The target is a four helix bundle protein from Bacteroides sp.

Target sequence: MMQNFEKLEVWQQARILVNDIYAITREFPEEERYGLTPQLRRAAISISSNIAEGAGRVSPKDQKHFFTMAFGSIYEVLSQIILSFDLGFINEDILQKIRTQIKTISGQLACLSSYIDKKINNSTPKP

Starting nanobody, numbered sequentially along the chain: QVQLQESGGGLVQAGGSLRLSCAASGNKDGLRLMGWYRQAPGKEREFVAAIFRRGLTFYADSVKGRFTISRDNAKNTVYLQMNSLKPEDTAVYYCASAKGRYWGQGTQVTVSS

Co-folded model of the target and the binder:
């Protein structure tokens, strides 16, 4: 049986991004073993982890907190993948693929966050 | 410091197949990421496929499922198997390495209806 976060399209797209980042970073030079390789992997995993944790929270404010952290990790991945291109570890076509994945995840997460904002506003008690 | 030589181009009927080869030599960093690009008359050069030294591959959407890139690291040779060819695949195909810094001279592929 699938859990709630597994049904979220944004989590499935983050899952795909994690797998792609691992496959790409396996090809990075050995000198990056303690450089970009682990940093990219950690940032990518953090996207999916924060989405899953936010989806599992009861409080909408808690959910929003975790989705905000997922946004931060999205930008960290984008920054590091651009640097990977600058350093010659990937080409422009691979960079564009990852940019497109990031744009999709960002858009889906923004929609989810807006929905959570409505829940927060609708649940605000009377003064 | 990377030298690239393509071969295997030619004329083929639509639906047919061709296999391109790219013999490469040079430093290991220049050969880590290798690929194929193509340029049709009057159009810009476009990406076709890329392969990393350890075998990870990437394809343009227009060729995915029809073309297969592979490499033999012992021979420093990259291959492009092109199946189910269409007239739209007609172009000069270039082997490239190191983010496109090194290019071969190109090989003509012509697909007739």
């Amino acid at each position: 049986m699938m859990q709630n976060f597994e049904k979220l399209e944004v989590w499935q797209q983050a899952r795909i991004l994690v797998n792609d980042i691992y496959a790409i970073t396996r090809e990075f030079p050995e000198e990056e073993r303690y450089g970009l390789t682990p940093q990219l992997r950690r940032a990518a995993i953090s996207i999916s982890s924060n989405i899953a944790e936010g989806a599992g929270r009861v409080s909408p404010k808690d959910q929003k907190h975790f989705f905000t952290m997922a946004f931060g990790s999205i930008y960290e991945v984008l920054s590091q993948i651009i640097l990977s291109f600058d350093l010659g570890f990937i080409n422009e076509d691979i960079l564009q693929k990852i940019r497109t994945q990031i744009k999709t995840i960002s858009g889906q997460l923004a929609c989810l966050s807006s929905y959570i904002d409505k829940k927060i506003n609708n649940s605000t008690p009377k003064p | 410091q990377v030298q690239l030589q393509e071969s295997g181009g030619g004329l083929v009927q639509a639906g047919g197949s061709l296999r391109l080869s790219c013999a490469a030599s040079g430093n290991k960093d220049g050969l880590r990421l290798m690929g194929w690009y193509r340029q049709a008359p009057g159009k810009e050069r476009e990406f076709v496929a890329a392969i990393f030294r350890r075998g990870l591959t990437f394809y343009a959407d227009s060729v995915k499922g029809r073309f297969t890139i592979s490499r033999d690291n012992a021979k420093n040779t990259v291959y492009l198997q092109m199946n189910s060819l269409k007239p739209e695949d007609t172009a000069v195909y270039y082997c490239a390495s190191a983010k496109g810094r090194y290019w071969g001279q190109g090989t003509q592929v012509t697909v007739s209806s």

Every structure and binding outcome here comes from computation, not measurement.

## Mutant 1

Q: How would G55A+L56N change the predicted interaction with the target?

A: It would weaken it greatly. In the binder's CDR2 loop, Gly55 and Leu56 make backbone hydrogen bonds to target Glu27, and Leu56 rests against target Ala23, Ile24 and Glu27. The mutant cannot be placed reliably. Polar asparagine may suit this largely nonpolar patch poorly, or alanine may strain the loop. The starting sequence remains the working design.

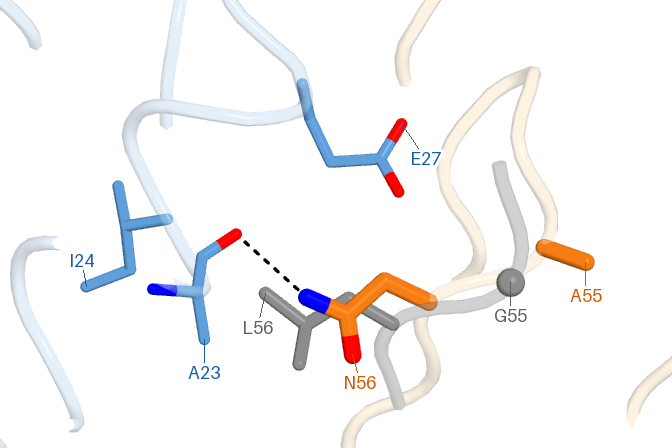
L56N and G55A near target Ala23, Ile24 and Glu27, with old side chains gray, new ones orange and target residues blue. Each close-up shows one of several predicted models, with close polar atoms joined by dashes; only those that persist from model to model count as bonds in the text.

## Mutant 2

Q: In which direction does R32E push predicted binding?

A: Sharply downward. Arg32, in the binder's CDR1, lies against target Pro29, and with glutamate there is no dependable binding pose. This mutation comes alone, suggesting that arginine's reach or positive charge matters here.

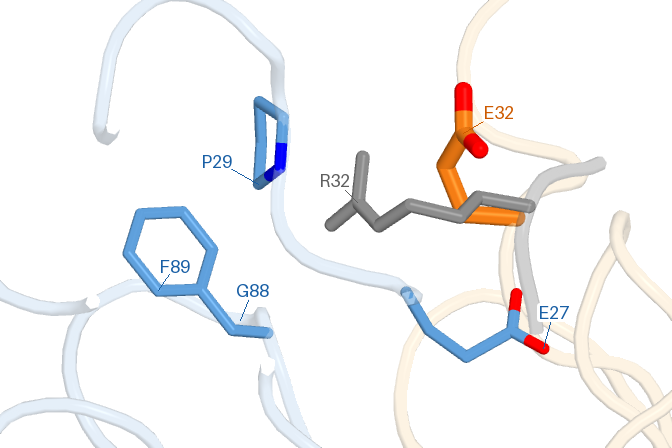
R32E beside target Glu27, Pro29, Gly88 and Phe89.

## Mutant 3

Q: Is R32Y+R54V+F58M expected to increase affinity?

A: No; a large decrease is expected. Besides Arg32, the binder gives up CDR2 Arg54, which contacts target Glu27 and forms a salt bridge with target Glu30, and framework Phe58, which meets target Ile24, Ile94 and Lys97. No convincing complex emerges. Valine cannot form a salt bridge and methionine lacks a ring, but the effects cannot be separated.

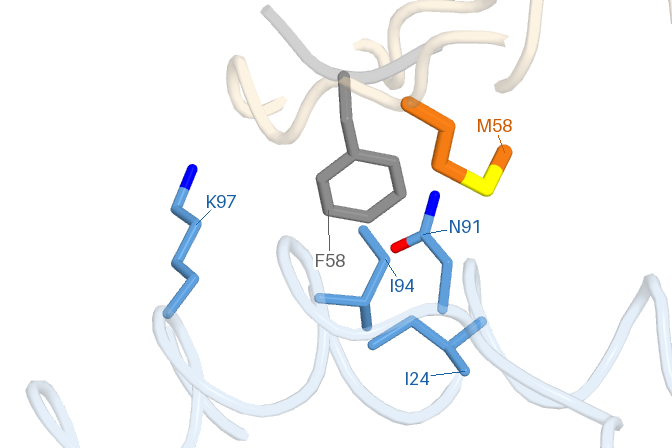
F58M among target Ile24, Asn91, Ile94 and Lys97.

## Mutant 4

Q: Going by predicted binding, would I regret ordering L33Y+R54E+L56D?

A: Probably; modelled binding gets much worse. The binder's CDR1 Leu33 normally nestles against target Ile90, Asn91 and Ile94, while its Arg54 and Leu56 contact target Glu27. The mutant's placement is uncertain, but the new acidic side chains could repel that glutamate, and tyrosine could crowd the leucine's site.

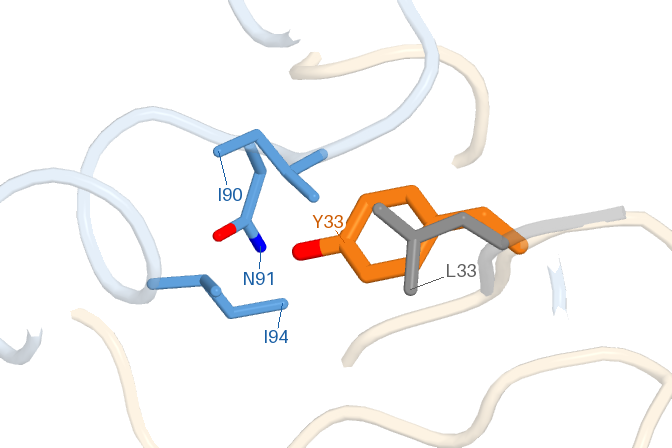
L33Y, overlaid on the earlier design's pose, with target Ile90, Asn91 and Ile94.

## Mutant 5

Q: True or false: R32G+L33F strengthens predicted binding.

A: False; it is predicted to be far weaker, with no trustworthy pose. Glycine removes the binder side chain that meets target Pro29 and may loosen CDR1. Phenylalanine stays hydrophobic but may be too bulky beside target Ile90 and Ile94. Either could be responsible.

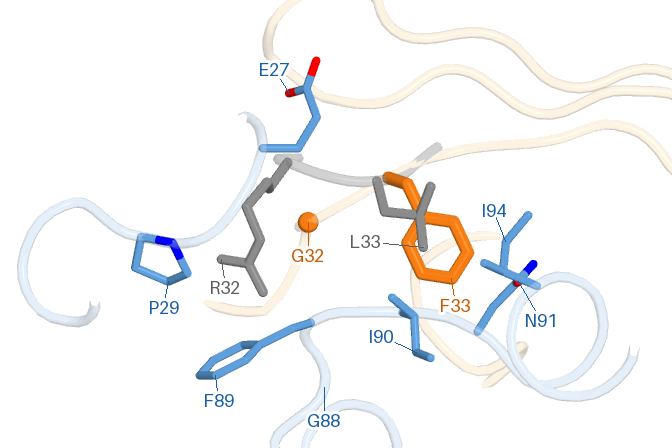
L33F and R32G near target Pro29, Ile90, Asn91 and Ile94.

## Mutant 6

Q: After R32S+F52N, does computed binding go down?

A: Yes, steeply. In the binder's CDR2, Phe52 presses against target Glu27 and Ile94. Asparagine offers much less nonpolar surface, and serine may fall short of Arg32's partner, target Pro29. Both are inferences, since the mutant has no reliable pose.

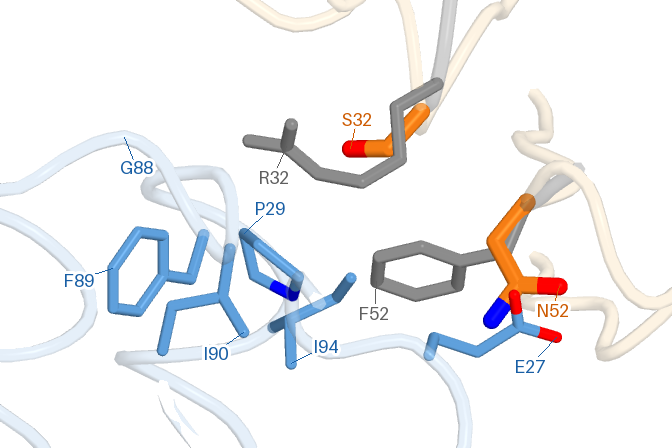
F52N and R32S, overlaid on the earlier pose, with target Glu27, Pro29 and Ile94.

## Mutant 7

Q: How would L33A change the modelled interaction?

A: It would weaken it severely, leaving no credible complex. Alanine trims away the branched side chain that touches target Ile90, Asn91 and Ile94. With nothing else changed, filling this space appears to be important.

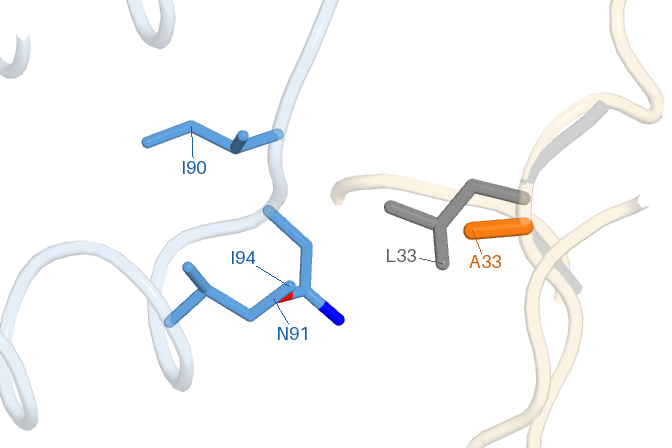
L33A facing target Ile90, Asn91 and Ile94.

## Mutant 8

Q: Which way does F52L+L56M+F58P move predicted binding?

A: Far downward. The original binder residues together cover target Ala23, Ile24, Glu27, Ile94 and Lys97. Their replacements are all nonpolar, yet the mutant finds no clear pose, so hydrophobicity alone seems insufficient. Proline may also distort the framework strand.

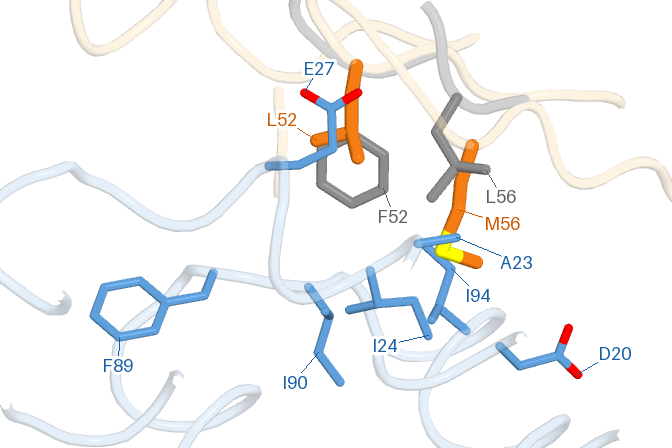
L56M and F52L, overlaid on the earlier pose, with target Ala23, Ile24, Glu27 and Ile94.

## Mutant 9

Q: Is R32L+L33H expected to raise affinity?

A: No; a large drop is expected, and the new contacts cannot be assigned. Leucine shortens and neutralizes the binder side chain beside target Pro29, while histidine brings a polar ring to the site against target Ile90 and Ile94. Either may disturb the fit of CDR1.

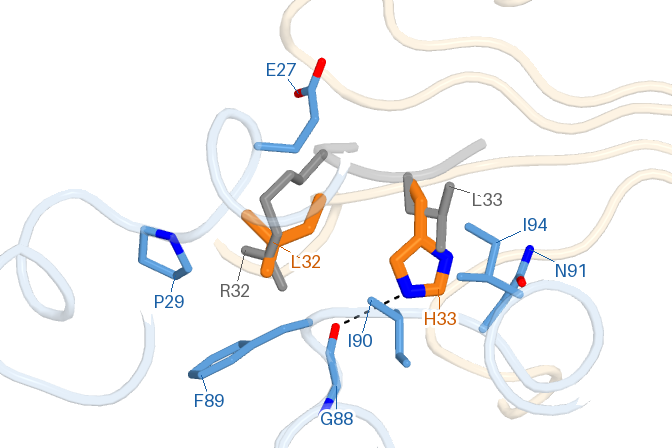
L33H and R32L near target Pro29, Ile90 and Ile94.

## Mutant 10

Q: Would ordering L33I+F52T+F58Y be a cause for regret?

A: Probably; predicted binding is much poorer, with no settled pose. All three original binder residues touch target Ile94. Isoleucine shifts a branch point, threonine removes a ring and tyrosine adds a hydroxyl. Losing the ring is the most drastic change chemically, but this mutant does not isolate it.

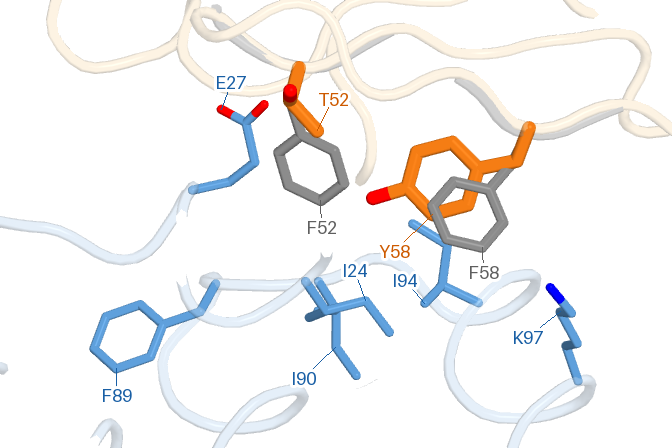
F58Y and F52T, overlaid on the earlier pose, with target Ile24, Glu27, Ile94 and Lys97.

## Mutant 11

Q: True or false: R32L+R54F+L56Y tightens modelled binding.

A: False; modelled binding becomes far weaker, and the pose is unreliable. The binder loses positive charges near target Pro29, Glu27 and Glu30, which may matter beside those acidic residues. Tyrosine may also fit less neatly than leucine against target Ala23 and Ile24.

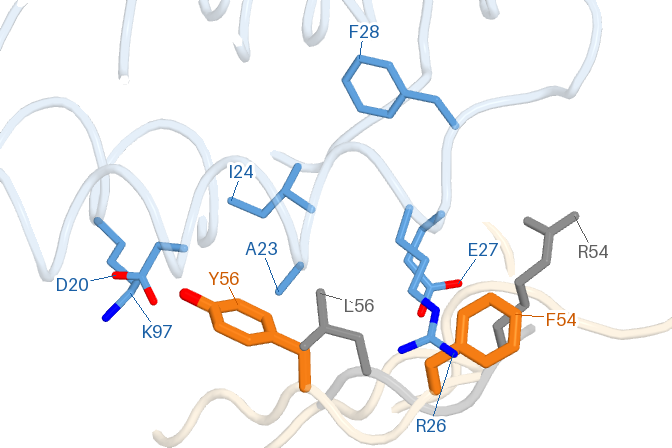
L56Y and R54F near target Ala23, Ile24, Arg26 and Glu27.

## Mutant 12

Q: Does predicted binding fall after F52I?

A: Yes, a long way, and no dependable complex remains. Isoleucine is hydrophobic like phenylalanine, but branched instead of flat. This lone mutation suggests that the binder needs an aromatic ring against target Glu27 and Ile94.

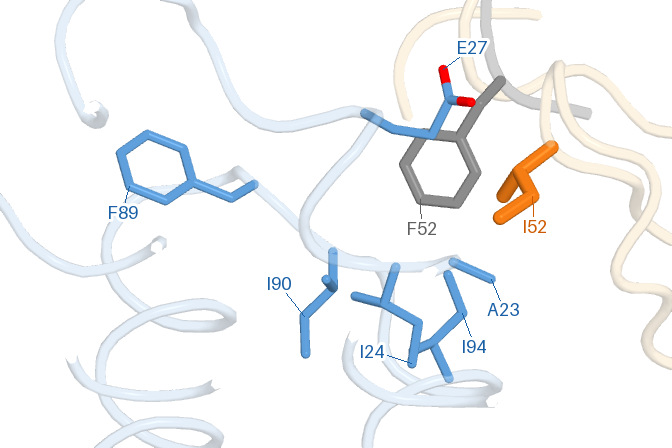
F52I among target Glu27, Phe89, Ile90 and Ile94.

## Mutant 13

Q: How would F58L+K99S alter the predicted interaction?

A: It would weaken it. The binder's Leu58 keeps target Ile94 and gains Asp93, but loses target Ile24 and Lys97. In CDR3, binder Lys99 touches target Phe85 and hydrogen-bonds to its backbone; serine instead bonds to the backbone of target Ile90 and touches Asn91. Binder Leu33 also loses target Ile94. The new contacts apparently do not repay the losses, and the working design is still the starting sequence.

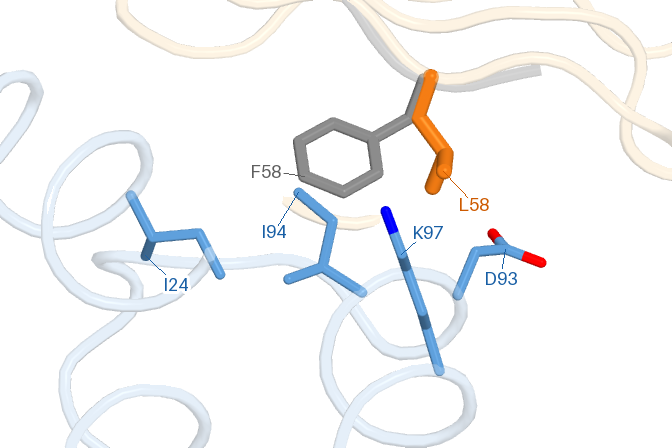
F58L with target Ile24, Asp93, Ile94 and Lys97.

## Mutant 14

Q: In which direction does G30R+M34I+R53L push computed binding?

A: Upward, and this becomes the working design. Binder Arg53 only grazes target Glu27, whereas Leu53 makes a backbone hydrogen bond to it. CDR1 positions 30 and 34 have no consistent target contact before or after. Elsewhere, binder Arg32 gains hydrogen bonds to the backbone of target Glu27 and Phe28, and binder Lys99 to that of target Asp86. The loops may be better positioned, though no single mutation can take the credit.

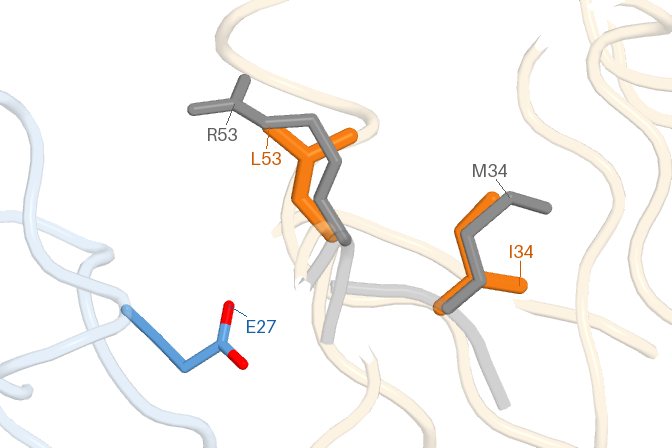
R53L and M34I with target Glu27.

## Mutant 15

Q: Is L53Y+R54Y+F58M expected to improve affinity?

A: No; a large loss is expected, so the working design stays. Binder Leu53 and Arg54 both make backbone hydrogen bonds to target Glu27, which adjacent tyrosines might disrupt. Methionine again removes the ring against target Ile24, Ile94 and Lys97. The mutant has no reliable pose, and the cause remains open.

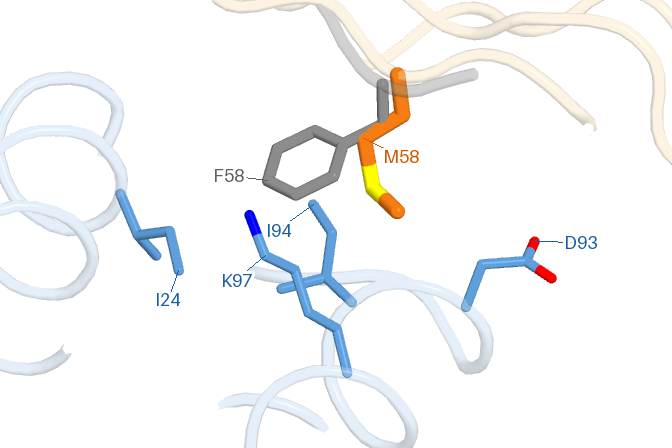
F58M beside target Ile24, Asp93, Ile94 and Lys97.

## Mutant 16

Q: Is R101E a mutation I would regret ordering?

A: No, it improves predicted binding and joins the working design. Neither arginine nor glutamate at this CDR3 position holds a contact with the target, and binder Lys99 stops packing against target Phe85. The contacts do not explain the gain; a longer-range charge effect is one possibility.

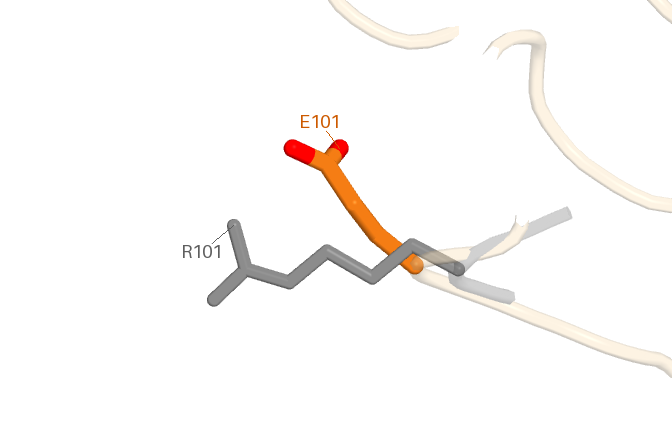
R101E, with no target residue close enough to be drawn.

## Mutant 17

Q: True or false: F52Y+A98G strengthens predicted binding.

A: True, the prediction improves, and both mutations are kept. Binder Tyr52 preserves the ring's contacts with target Glu27 and Ile94 and adds a hydrogen bond to the backbone of target Phe89, presumably through its hydroxyl. Binder Ala98 brushes target Gly88, Ile90 and Asn91; glycine brushes only the last. Binder Lys99 regains target Phe85, while binder Arg32 loses its bonds to the target backbone. The tyrosine's bond is a plausible cause, but glycine may contribute.

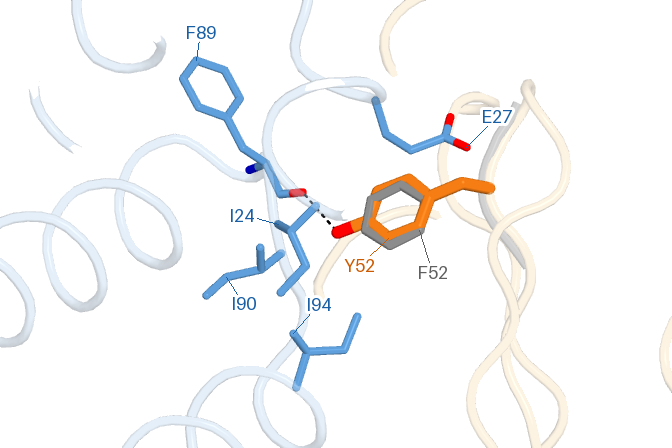
F52Y among target Glu27, Phe89, Ile90 and Ile94.

## Mutant 18

Q: After Y52N+R54K+K99I, does modelled binding go down?

A: Yes, heavily, with no convincing pose, so the working design is unchanged. Asparagine removes the binder's ring against target Glu27 and Ile94. Lysine keeps a positive charge near that glutamate. Isoleucine's side chain cannot replace binder Lys99's hydrogen bond to the backbone of target Asp86, and may not reach target Phe85 and Gly88. Any of these could contribute.

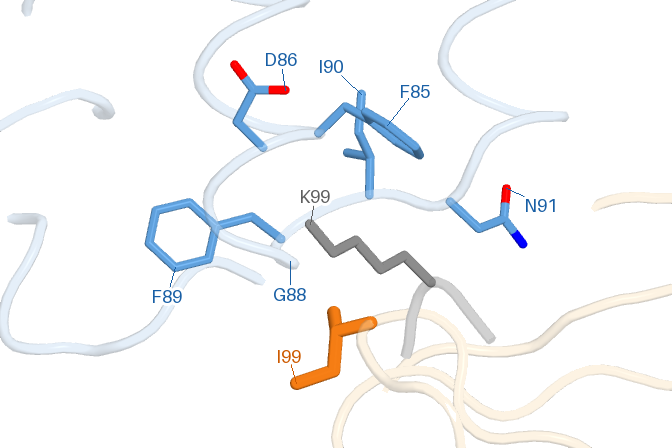
K99I, overlaid on the earlier pose, with target Phe85, Asp86 and Gly88.

## The final design

The best design overall is mutant 17: QVQLQESGGGLVQAGGSLRLSCAASGNKDRLRLIGWYRQAPGKEREFVAAIYLRGLTFYADSVKGRFTISRDNAKNTVYLQMNSLKPEDTAVYYCASGKGEYWGQGTQVTVSS

It carries G30R+M34I+F52Y+R53L+A98G+R101E, has a confidently modelled interface, and is predicted to bind far better than the starting nanobody.

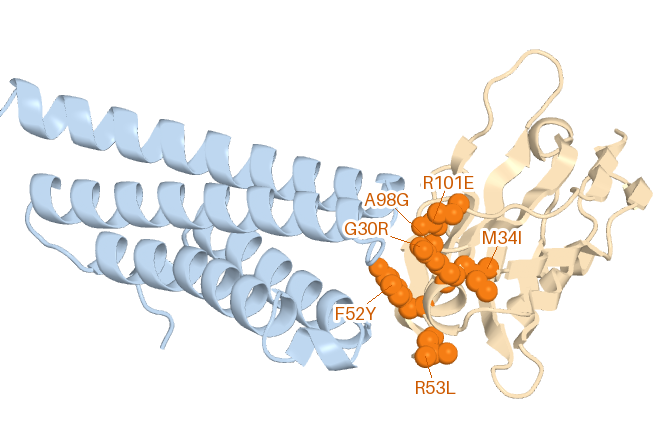
The whole final complex, with the target pale blue, the binder pale orange and side chains that differ from the start as orange spheres.

The predictions favor a closely fitted hydrophobic surface over target Ala23, Ile24, Ile90 and Ile94, built from binder leucines at 33 and 56, an aromatic ring at 52 and phenylalanine at 58, with binder Phe47 against target Asp93. Single mutations support the choices at 33 and 52; the evidence at 56 and 58 comes only from combinations. Tyrosine at 52 appears especially suitable because it also bonds to the target backbone.

Around this core, they favor a CDR2 backbone that hydrogen-bonds to target Glu27 through binder positions 54 to 56, and long, positive binder side chains: Arg32 against target Phe28 and Pro29, Arg54 against target Glu27, and Lys99 at target Phe85, Asp86 and Gly88.

They disfavor an acid at binder position 32, shrinking 33 and losing the ring at 52, and, less certainly, acids near target Glu27 or replacements for binder Phe58. The favored route is to preserve the core's shape, add hydrogen bonds that leave its packing intact, and vary positions at or beyond the edge of the interface.